# Nanobody substitutions against a DUF7716 domain-containing protein

The target is a DUF7716 domain-containing protein from Myxococcaceae.

Target sequence: MSEPRFETLGAVLKDIQNRNWLHSLYGATRPPWTADTLCVVLERDTYSEEVPEFARRHSLRDVLSVHQAQGIVENARRQLAEPGVDELVQAFNYYFKKDAFIRFTER

Starting nanobody, numbered sequentially along the chain: QVQLAESGGGLVQPGGSLRLSCSASGGTSRISIMGWYRQAPGKQRELVASIFLNSDSYTNYADSVKGRFTISRDNVEKRVYLEMNNLKPEDTAVYYCNAERRPSFYWGQGTQVTVSS

Modelled complex:
């Protein structure tokens, strides 16, 4: 229960509004990711740039904060009534690449 | 290094208003989010409001401040404002400006807001 666990990106994005905004998503590779890509949500020291020990031991890197992922998902929900996991993953990858919210096509 | 400077705190009566300002300087490229957090004595620091600095202005608020506080940004500079209206004694705290630039968080030194008669 207190030990970090790997989760799929899809599961994390669907549950993101229930996660602690001060945590971050860590993964072994840089996006683009898929819904099945494994990641871990870890608490970090917001006052330092030190990498959490679990991330260091497993060669994981900070990809996006939970706060950013929450914004990504809320933005997608403002554009699409019920975005599926694929749209959420697309929005996640776009934000990582562009530092901007994706605009879904509605025409 | 990102450096954050807050201003606008002070003492105000219940029902009053204050406007906080925060400017970012230094290595400010790729700052994606700025916001305000607060910490009352004996409590943990909590999110008050945040705003994304990307192409879309997206804001978040703690439930306790919705409808009373407004976060905004200067479109030209890395500067954000927190307009606080209808202040209550429970809003008393040190307010901290925050900036997120992956993978790091940056914090200002804080500005005291005291709501008391």
């Amino acid at each position: 229960m207190s030990e970090p666990r790997f989760e799929t990106l899809g599961a994390v994005l669907k549950d993101i509004q229930n996660r602690n905004w001060l945590h971050s998503l860590y993964g072994a590779t840089r996006p683009p990711w898929t819904a099945d890509t494994l990641c871990v949500v870890l608490e970090r020291d917001t006052y330092s740039e030190e990498v959490p020990e679990f991330a260091r031991r497993h060669s994981l890197r900070d990809v996006l904060s939970v706060h950013q992922a929450q914004g990504i998902v809320e933005n997608a929900r403002r554009q699409l009534a019920e975005p599926g996991v694929d749209e959420l993953v697309q929005a996640f990858n776009y934000y990582f690449k562009k530092d901007a919210f994706i605009r879904f096509t509605e025409r | 290094q990102v450096q954050l400077a807050e201003s606008g705190g002070g003492l105000v009566q219940p029902g009053g208003s204050l406007r906080l300002s925060c400017s970012a300087s230094g290595g400010t490229s790729r700052i994606s989010i700025m916001g305000w957090y607060r910490q009352a004595p004996g409590k943990q620091r909590e999110l008050v409001a945040s705003i994304f600095l990307n192409s879309d202005s997206y804001t978040n608020y703690a439930d306790s401040v919705k409808g009373r506080f407004t976060i905004s940004r200067d479109n030209v500079e890395k500067r954000v404002y927190l307009e606080m209206n209808n202040l209550k004694p429970e809003d008393t705290a040190v307010y901290y400006c925050n900036a997120e630039r992956r993978p790091s968080f940056y914090w200002g030194q804080g500005t005291q807001v005291t709501v008391s008669s």

All structures and binding changes here come from a computational model, not from measurement.

## Step 1: Y58->L + E100->K

Q: The binder's Y58, in CDR2, lies against target G71, E74, R78 and F101, while its E100, in CDR3, hydrogen-bonds to target S65 and H67. What does Y58->L + E100->K do?

A: The pair is expected to reduce affinity, so the starting design remains the incumbent. The variant cannot be placed reliably. Losing the ring, reversing the charge or both could be responsible.

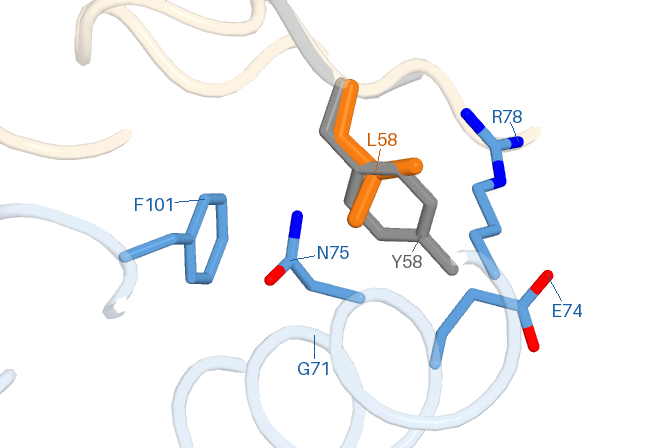
Y58->L near target G71, E74, R78 and F101, with the old side chain gray, the new one orange and target residues blue. Only one of the repeated predictions is pictured each time, with dashes for its possible hydrogen bonds; only those that persist from model to model count as bonds in the text.

## Step 2: I33->T + F105->Y

Q: In CDR1, binder I33 touches target H67 and Q68; in CDR3, F105 touches target W21, R44 and T46. How does adding hydroxyls through I33->T + F105->Y fare?

A: Affinity is expected to fall. No dependable binding mode emerges, perhaps because both contacts become more polar, though neither substitution is isolated.

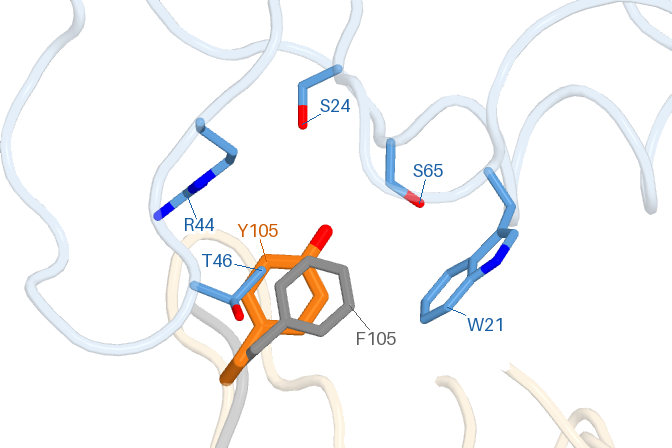
F105->Y near target W21, R44 and T46.

## Step 3: F105->S

Q: What if F105->S alone shrinks the binder's ring beside target W21, R44 and T46?

A: This is expected to reduce affinity, and the binder's placement becomes uncertain. Serine probably offers too little nonpolar surface.

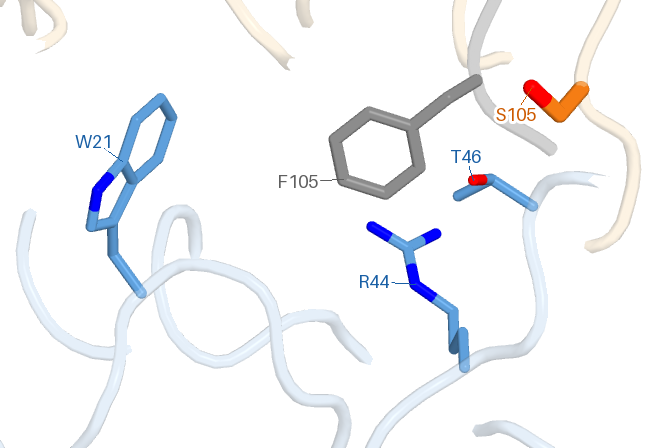
F105->S beside target W21, R44 and T46.

## Step 4: F105->E

Q: Among those neighbors of binder F105, target R44 is positively charged. How does the acid introduced by F105->E fare?

A: Again the model expects reduced affinity and finds no convincing arrangement. Any attraction to R44 apparently fails to repay the loss of a hydrophobic side chain.

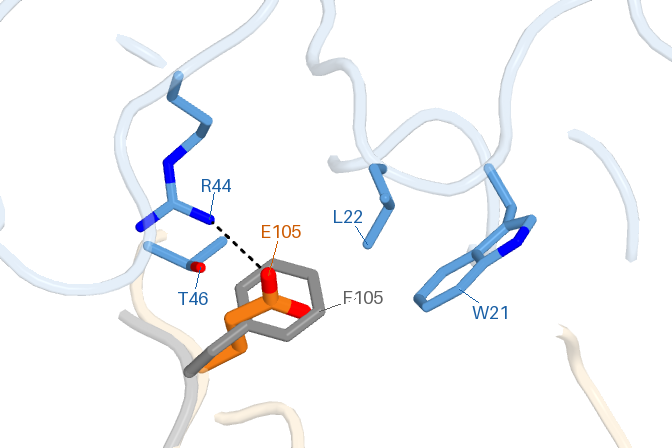
F105->E near target W21, L22, R44 and T46.

## Step 5: S50->G + S104->G

Q: Binder S50 in CDR2 hydrogen-bonds to target H67, and S104 in CDR3 touches and hydrogen-bonds to target E49. What follows from S50->G + S104->G?

A: Affinity is expected to stay about level, and the incumbent stands. G50 makes no lasting contact, G104 only grazes E49, and binder P103 lets go of target R44 and D62. These interactions seem dispensable.

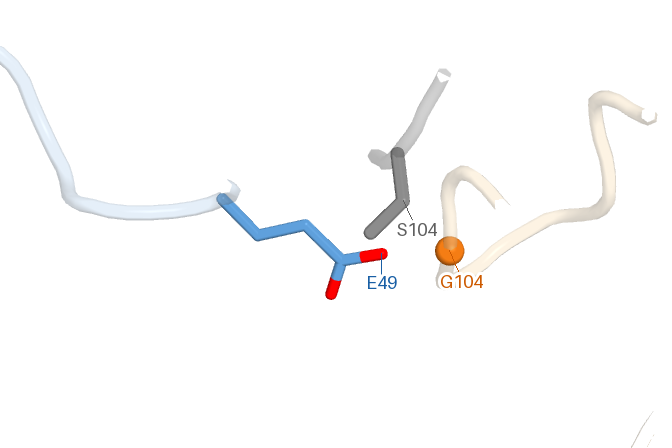
S104->G beside target E49.

## Step 6: S50->I

Q: Suppose S50->I replaces the binder's hydrogen bond to target H67 with hydrocarbon bulk. What happens?

A: Little change in affinity is expected, so serine stays. I50 rests against target W21 and H67, and binder L47 and N60 reach target L22 and W21, respectively. However, binder S32, I33 and Y37 lose contacts with target Q68, H67 and W21, in that order. Gains and losses plausibly cancel.

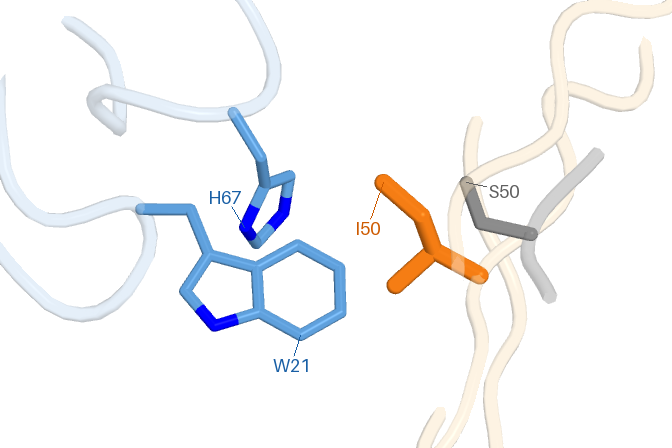
S50->I beside target W21 and H67.

## Step 7: E100->M

Q: The binder's E100 hydrogen-bonds to target S65 and H67. What comes of E100->M, which keeps a long side chain but removes the charge?

A: The substitution is expected to reduce affinity, leaving no trustworthy model of the complex. With step 1, this suggests that the carboxylate matters and length alone is insufficient.

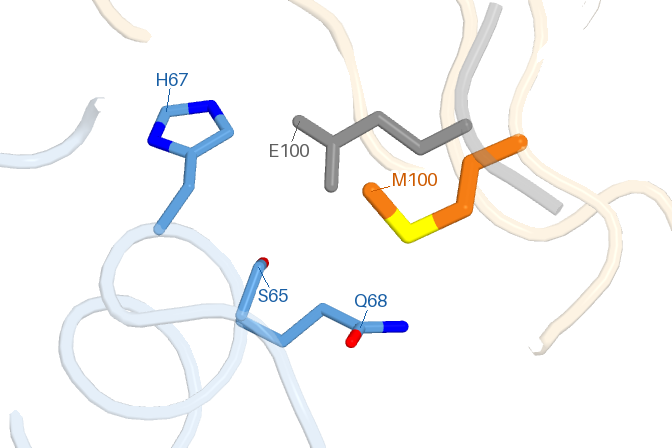
E100->M near target S65, H67 and Q68.

## Step 8: F52->L + N54->S

Q: In CDR2, binder F52 contacts target Q68, G71, Y95 and F101, while N54 touches target D99 and hydrogen-bonds to its backbone. How does the smaller pair F52->L + N54->S compare?

A: It is expected to enhance affinity and becomes the incumbent. The binder shifts, setting L52 against target H67, Q68 and F101, and S54 against F101. Binder L47 gains target L22, and binder S50 and N60 gain target W21. Meanwhile binder Y37 leaves W21, and the hydrogen bonds from binder E100 to target S65 and binder P103 to target R44 disappear. Smaller side chains may permit a better seating, but neither can be credited alone.

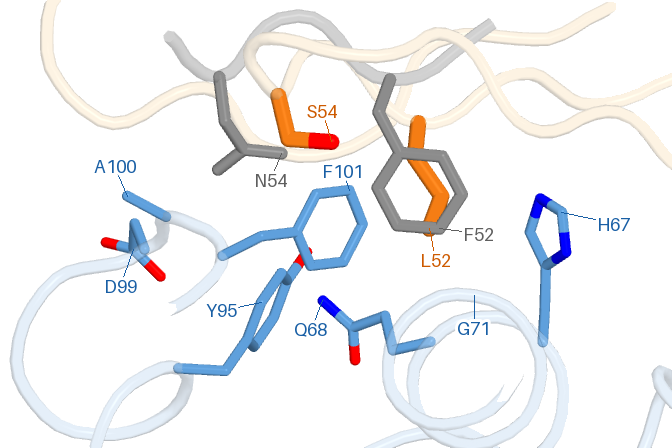
F52->L + N54->S near target H67, Q68, D99 and F101.

## Step 9: S50->T + F105->H

Q: Binder S50 now touches target W21 and hydrogen-bonds to H67. Binder F105 meets target T46 and E49, with a backbone hydrogen bond to the latter. What about S50->T + F105->H?

A: Together they are expected to reduce affinity. T50 preserves serine's interactions and adds packing with H67, whereas H105 retains only T46. The more polar histidine is the likelier cause, though it is not tested separately.

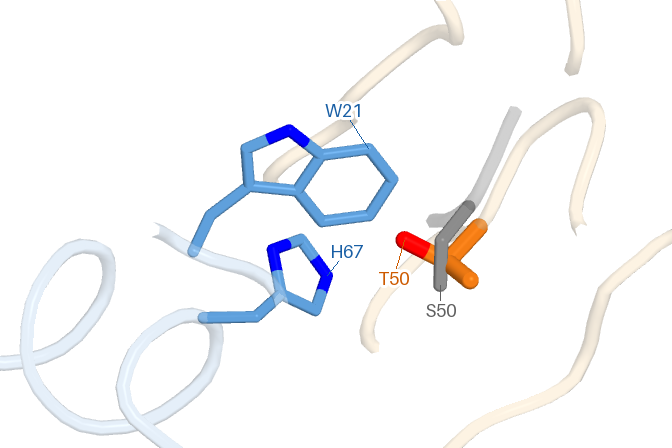
S50->T beside target W21 and H67.

## Step 10: E100->D

Q: In the incumbent, binder E100 forms a salt bridge with target R44. What does shortening it by E100->D do?

A: Expected affinity drops, although D100 keeps the bridge. Binder S54 trades target F101 for Y95, and binder P103 and S104 gain hydrogen bonds to target R44 and E49. But binder R30 loses its salt bridge to target D99, and binder N60 its hydrogen bond to target H67. The shorter acid may pull the binder away from better contacts.

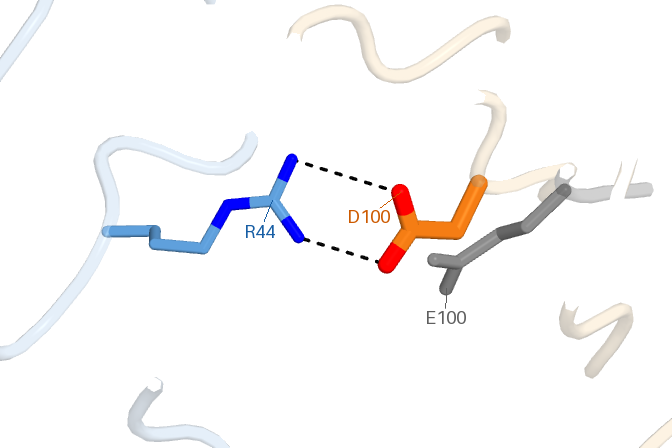
E100->D beside target R44.

## Step 11: F105->M

Q: Binder F105 still contacts target T46 and E49. How does F105->M, a flexible nonpolar chain in place of the ring, fare?

A: Methionine is expected to enhance affinity and is carried forward. M105 touches only T46, while binder R102 gains a hydrogen bond to the backbone of target F96. Unlike the more polar replacements, methionine preserves hydrophobic character, and its flexibility may help CDR3 settle.

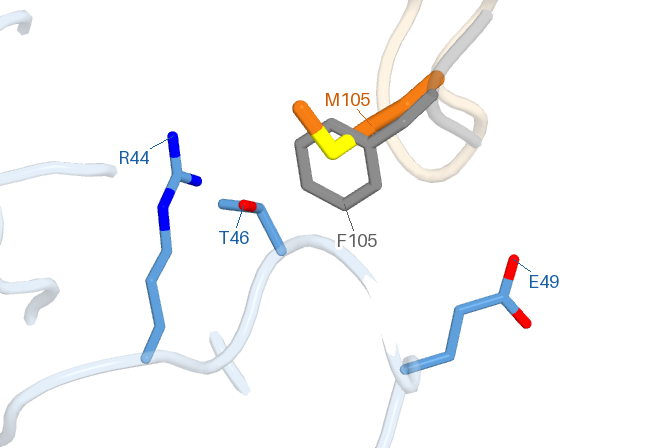
F105->M near target R44, T46 and E49.

## Step 12: S104->L

Q: By now binder S104 has no persistent partner on the target. What is the effect of S104->L?

A: It is expected to reduce affinity sharply. L104 finds no partner either, so contacts do not explain the result. Since glycine was tolerated in step 5, bulk may disturb the loop's shape.

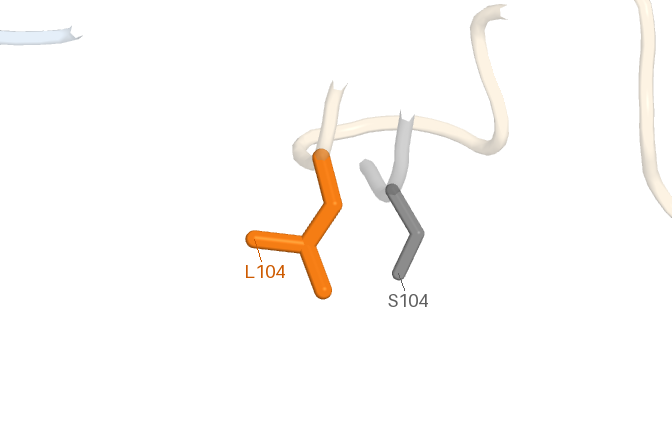
S104->L, with no target residue close enough to show.

## Step 13: T59->I

Q: Binder T59, in CDR2, only brushes target H67. What does the more hydrophobic T59->I bring?

A: Expected affinity is essentially unchanged, and threonine stays. I59 remains marginal to H67, while binder W107 loses target Y47. The position seems too peripheral to reward extra hydrocarbon.

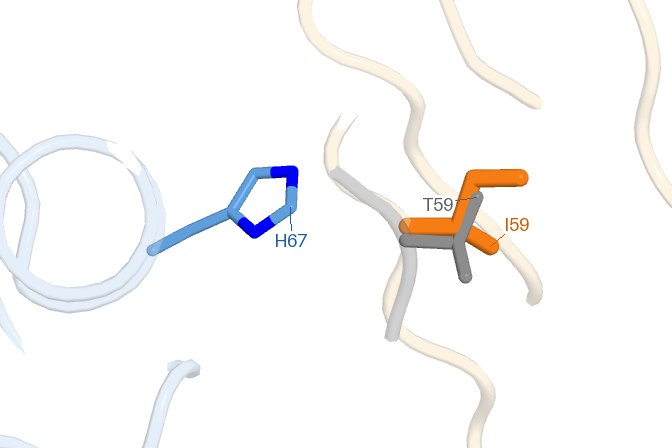
T59->I near target H67.

## Step 14: L53->M + D56->P

Q: In CDR2, binder L53 has no stable target contact. Binder D56 hydrogen-bonds to target N75, forms a salt bridge with R78 and touches F101. What does L53->M + D56->P do?

A: The pair is expected to leave affinity much the same and is not kept. M53 remains unengaged, and P56 retains only F101. Packing loosens around target H67, but binder S32 and the backbone of binder Y58 gain hydrogen bonds to target Q68 and H67, respectively. These may offset the lost polar links.

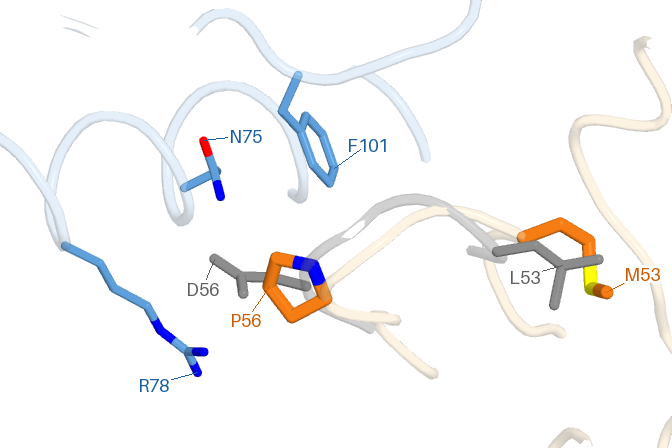
L53->M + D56->P, shown with target N75, R78 and F101.

## Step 15: R101->K

Q: The binder's R101, in CDR3, does not consistently reach the target. How about R101->K?

A: No appreciable affinity change is expected, so arginine remains. Lysine likewise stays out of contact and preserves the charge, which probably explains the tie.

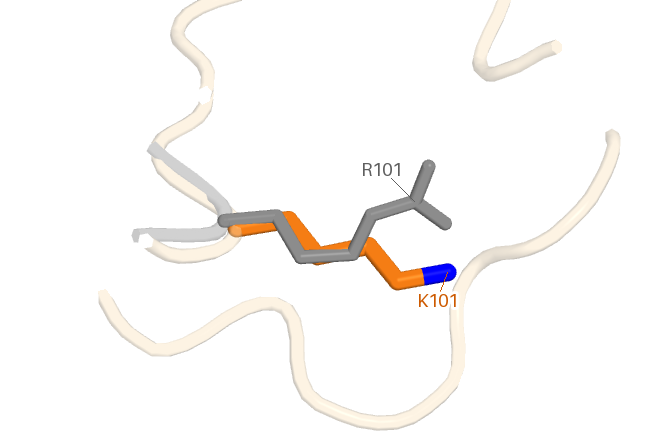
R101->K, with no target residue within drawing range.

## Step 16: I33->L

Q: Binder I33 now leans on target Q68. What happens when I33->L moves its branch point?

A: Affinity is expected to hold steady, and the incumbent stays. L33 still meets Q68. Binder R30 gains target K98, while binder M105 and W107 lose target T46 and Y47. Either isomer seems to serve.

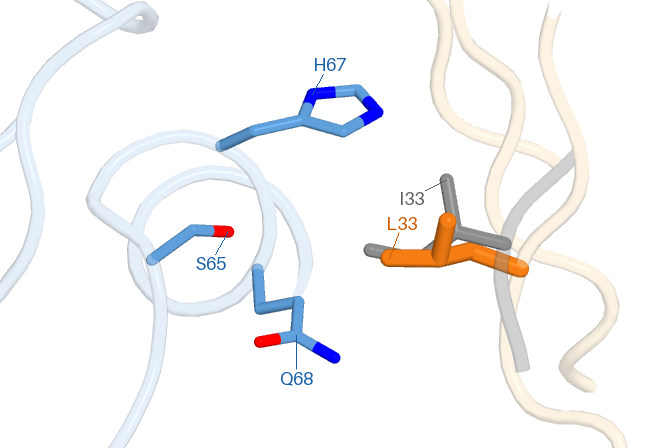
I33->L near target S65, H67 and Q68.

## Step 17: L52->A + Y58->S

Q: Binder L52 touches target H67, Q68 and F101, and binder Y58 lies along target H67, Q70, G71 and E74. What results from trimming both with L52->A + Y58->S?

A: This is expected to reduce affinity greatly, and no credible binding geometry remains. The pair probably removes too much of the surface covering the target helix, though each substitution's share is unknown.

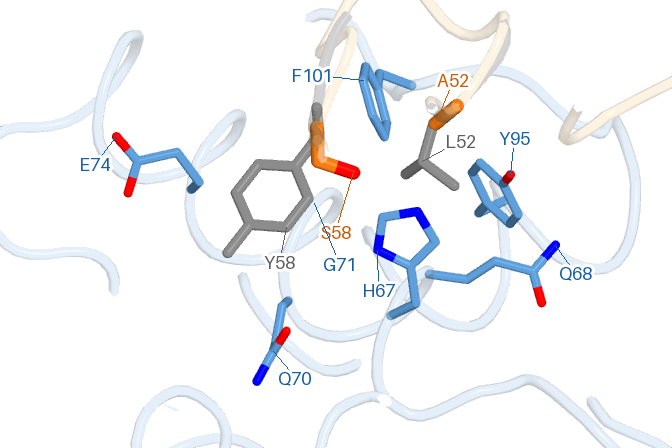
L52->A + Y58->S laid onto the earlier design's pose, near target H67, Q68, G71, E74 and F101.

## Step 18: L52->I

Q: What if L52->I changes only the shape of the binder side chain facing target H67, Q68 and F101?

A: Isoleucine is expected to enhance affinity and joins the incumbent. It keeps the same partners. Binder R30 and S54 gain hydrogen bonds to the backbones of target K98 and F101, respectively, and binder D56 adds packing with target R78, although M105 loses target T46. Branching nearer the backbone may position CDR2 more favorably.

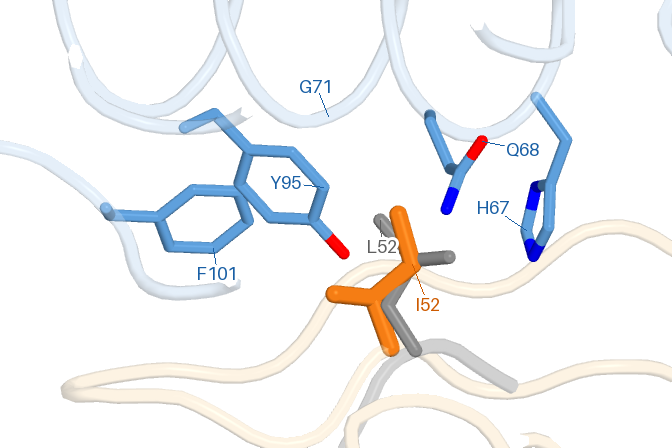
L52->I among target H67, Q68, G71, Y95 and F101.

## What this target wants from a binder

The best design carries F52->I + N54->S + F105->M. It is expected to enhance affinity greatly over the start, and its interface is predicted with confidence.

Final sequence: QVQLAESGGGLVQPGGSLRLSCSASGGTSRISIMGWYRQAPGKQRELVASIILSSDSYTNYADSVKGRFTISRDNVEKRVYLEMNNLKPEDTAVYYCNAERRPSMYWGQGTQVTVSS

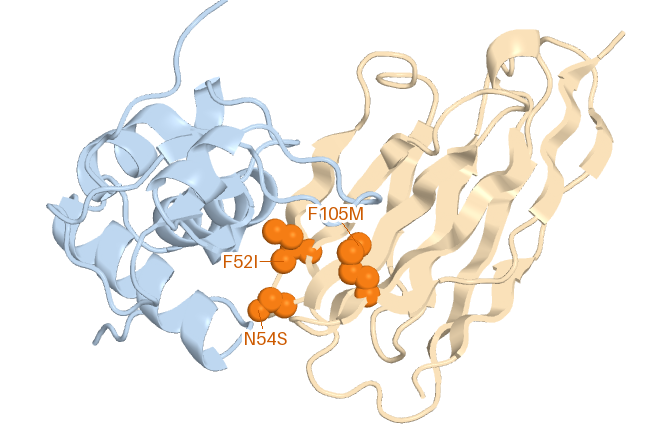
The final complex, with the target pale blue, the binder pale orange and side chains differing from the start as orange spheres.

The predictions favor an interface centered on CDR2. Binder position 52 suits a medium, branched hydrophobe, preferably isoleucine, against target H67, Q68 and F101. A small serine at 54 reaches F101, while the ring of Y58 covers the target helix from H67 to E74. Both designs that replace this tyrosine fare worse, though each has another substitution.

Around that center, binder L47, S50 and N60 meet target W21, and the positive R30 and R102 pair with target D99. Binder D56 pairs with target R78 but appears replaceable.

In CDR3, the predictions favor glutamate at 100, a small residue at 104 and flexible, nonpolar methionine at 105. None has a listed contact in the final interface, so their role may be indirect. They argue against shortening or neutralizing E100, adding bulk at 104, making 105 polar, or stripping down 52 and 58 together.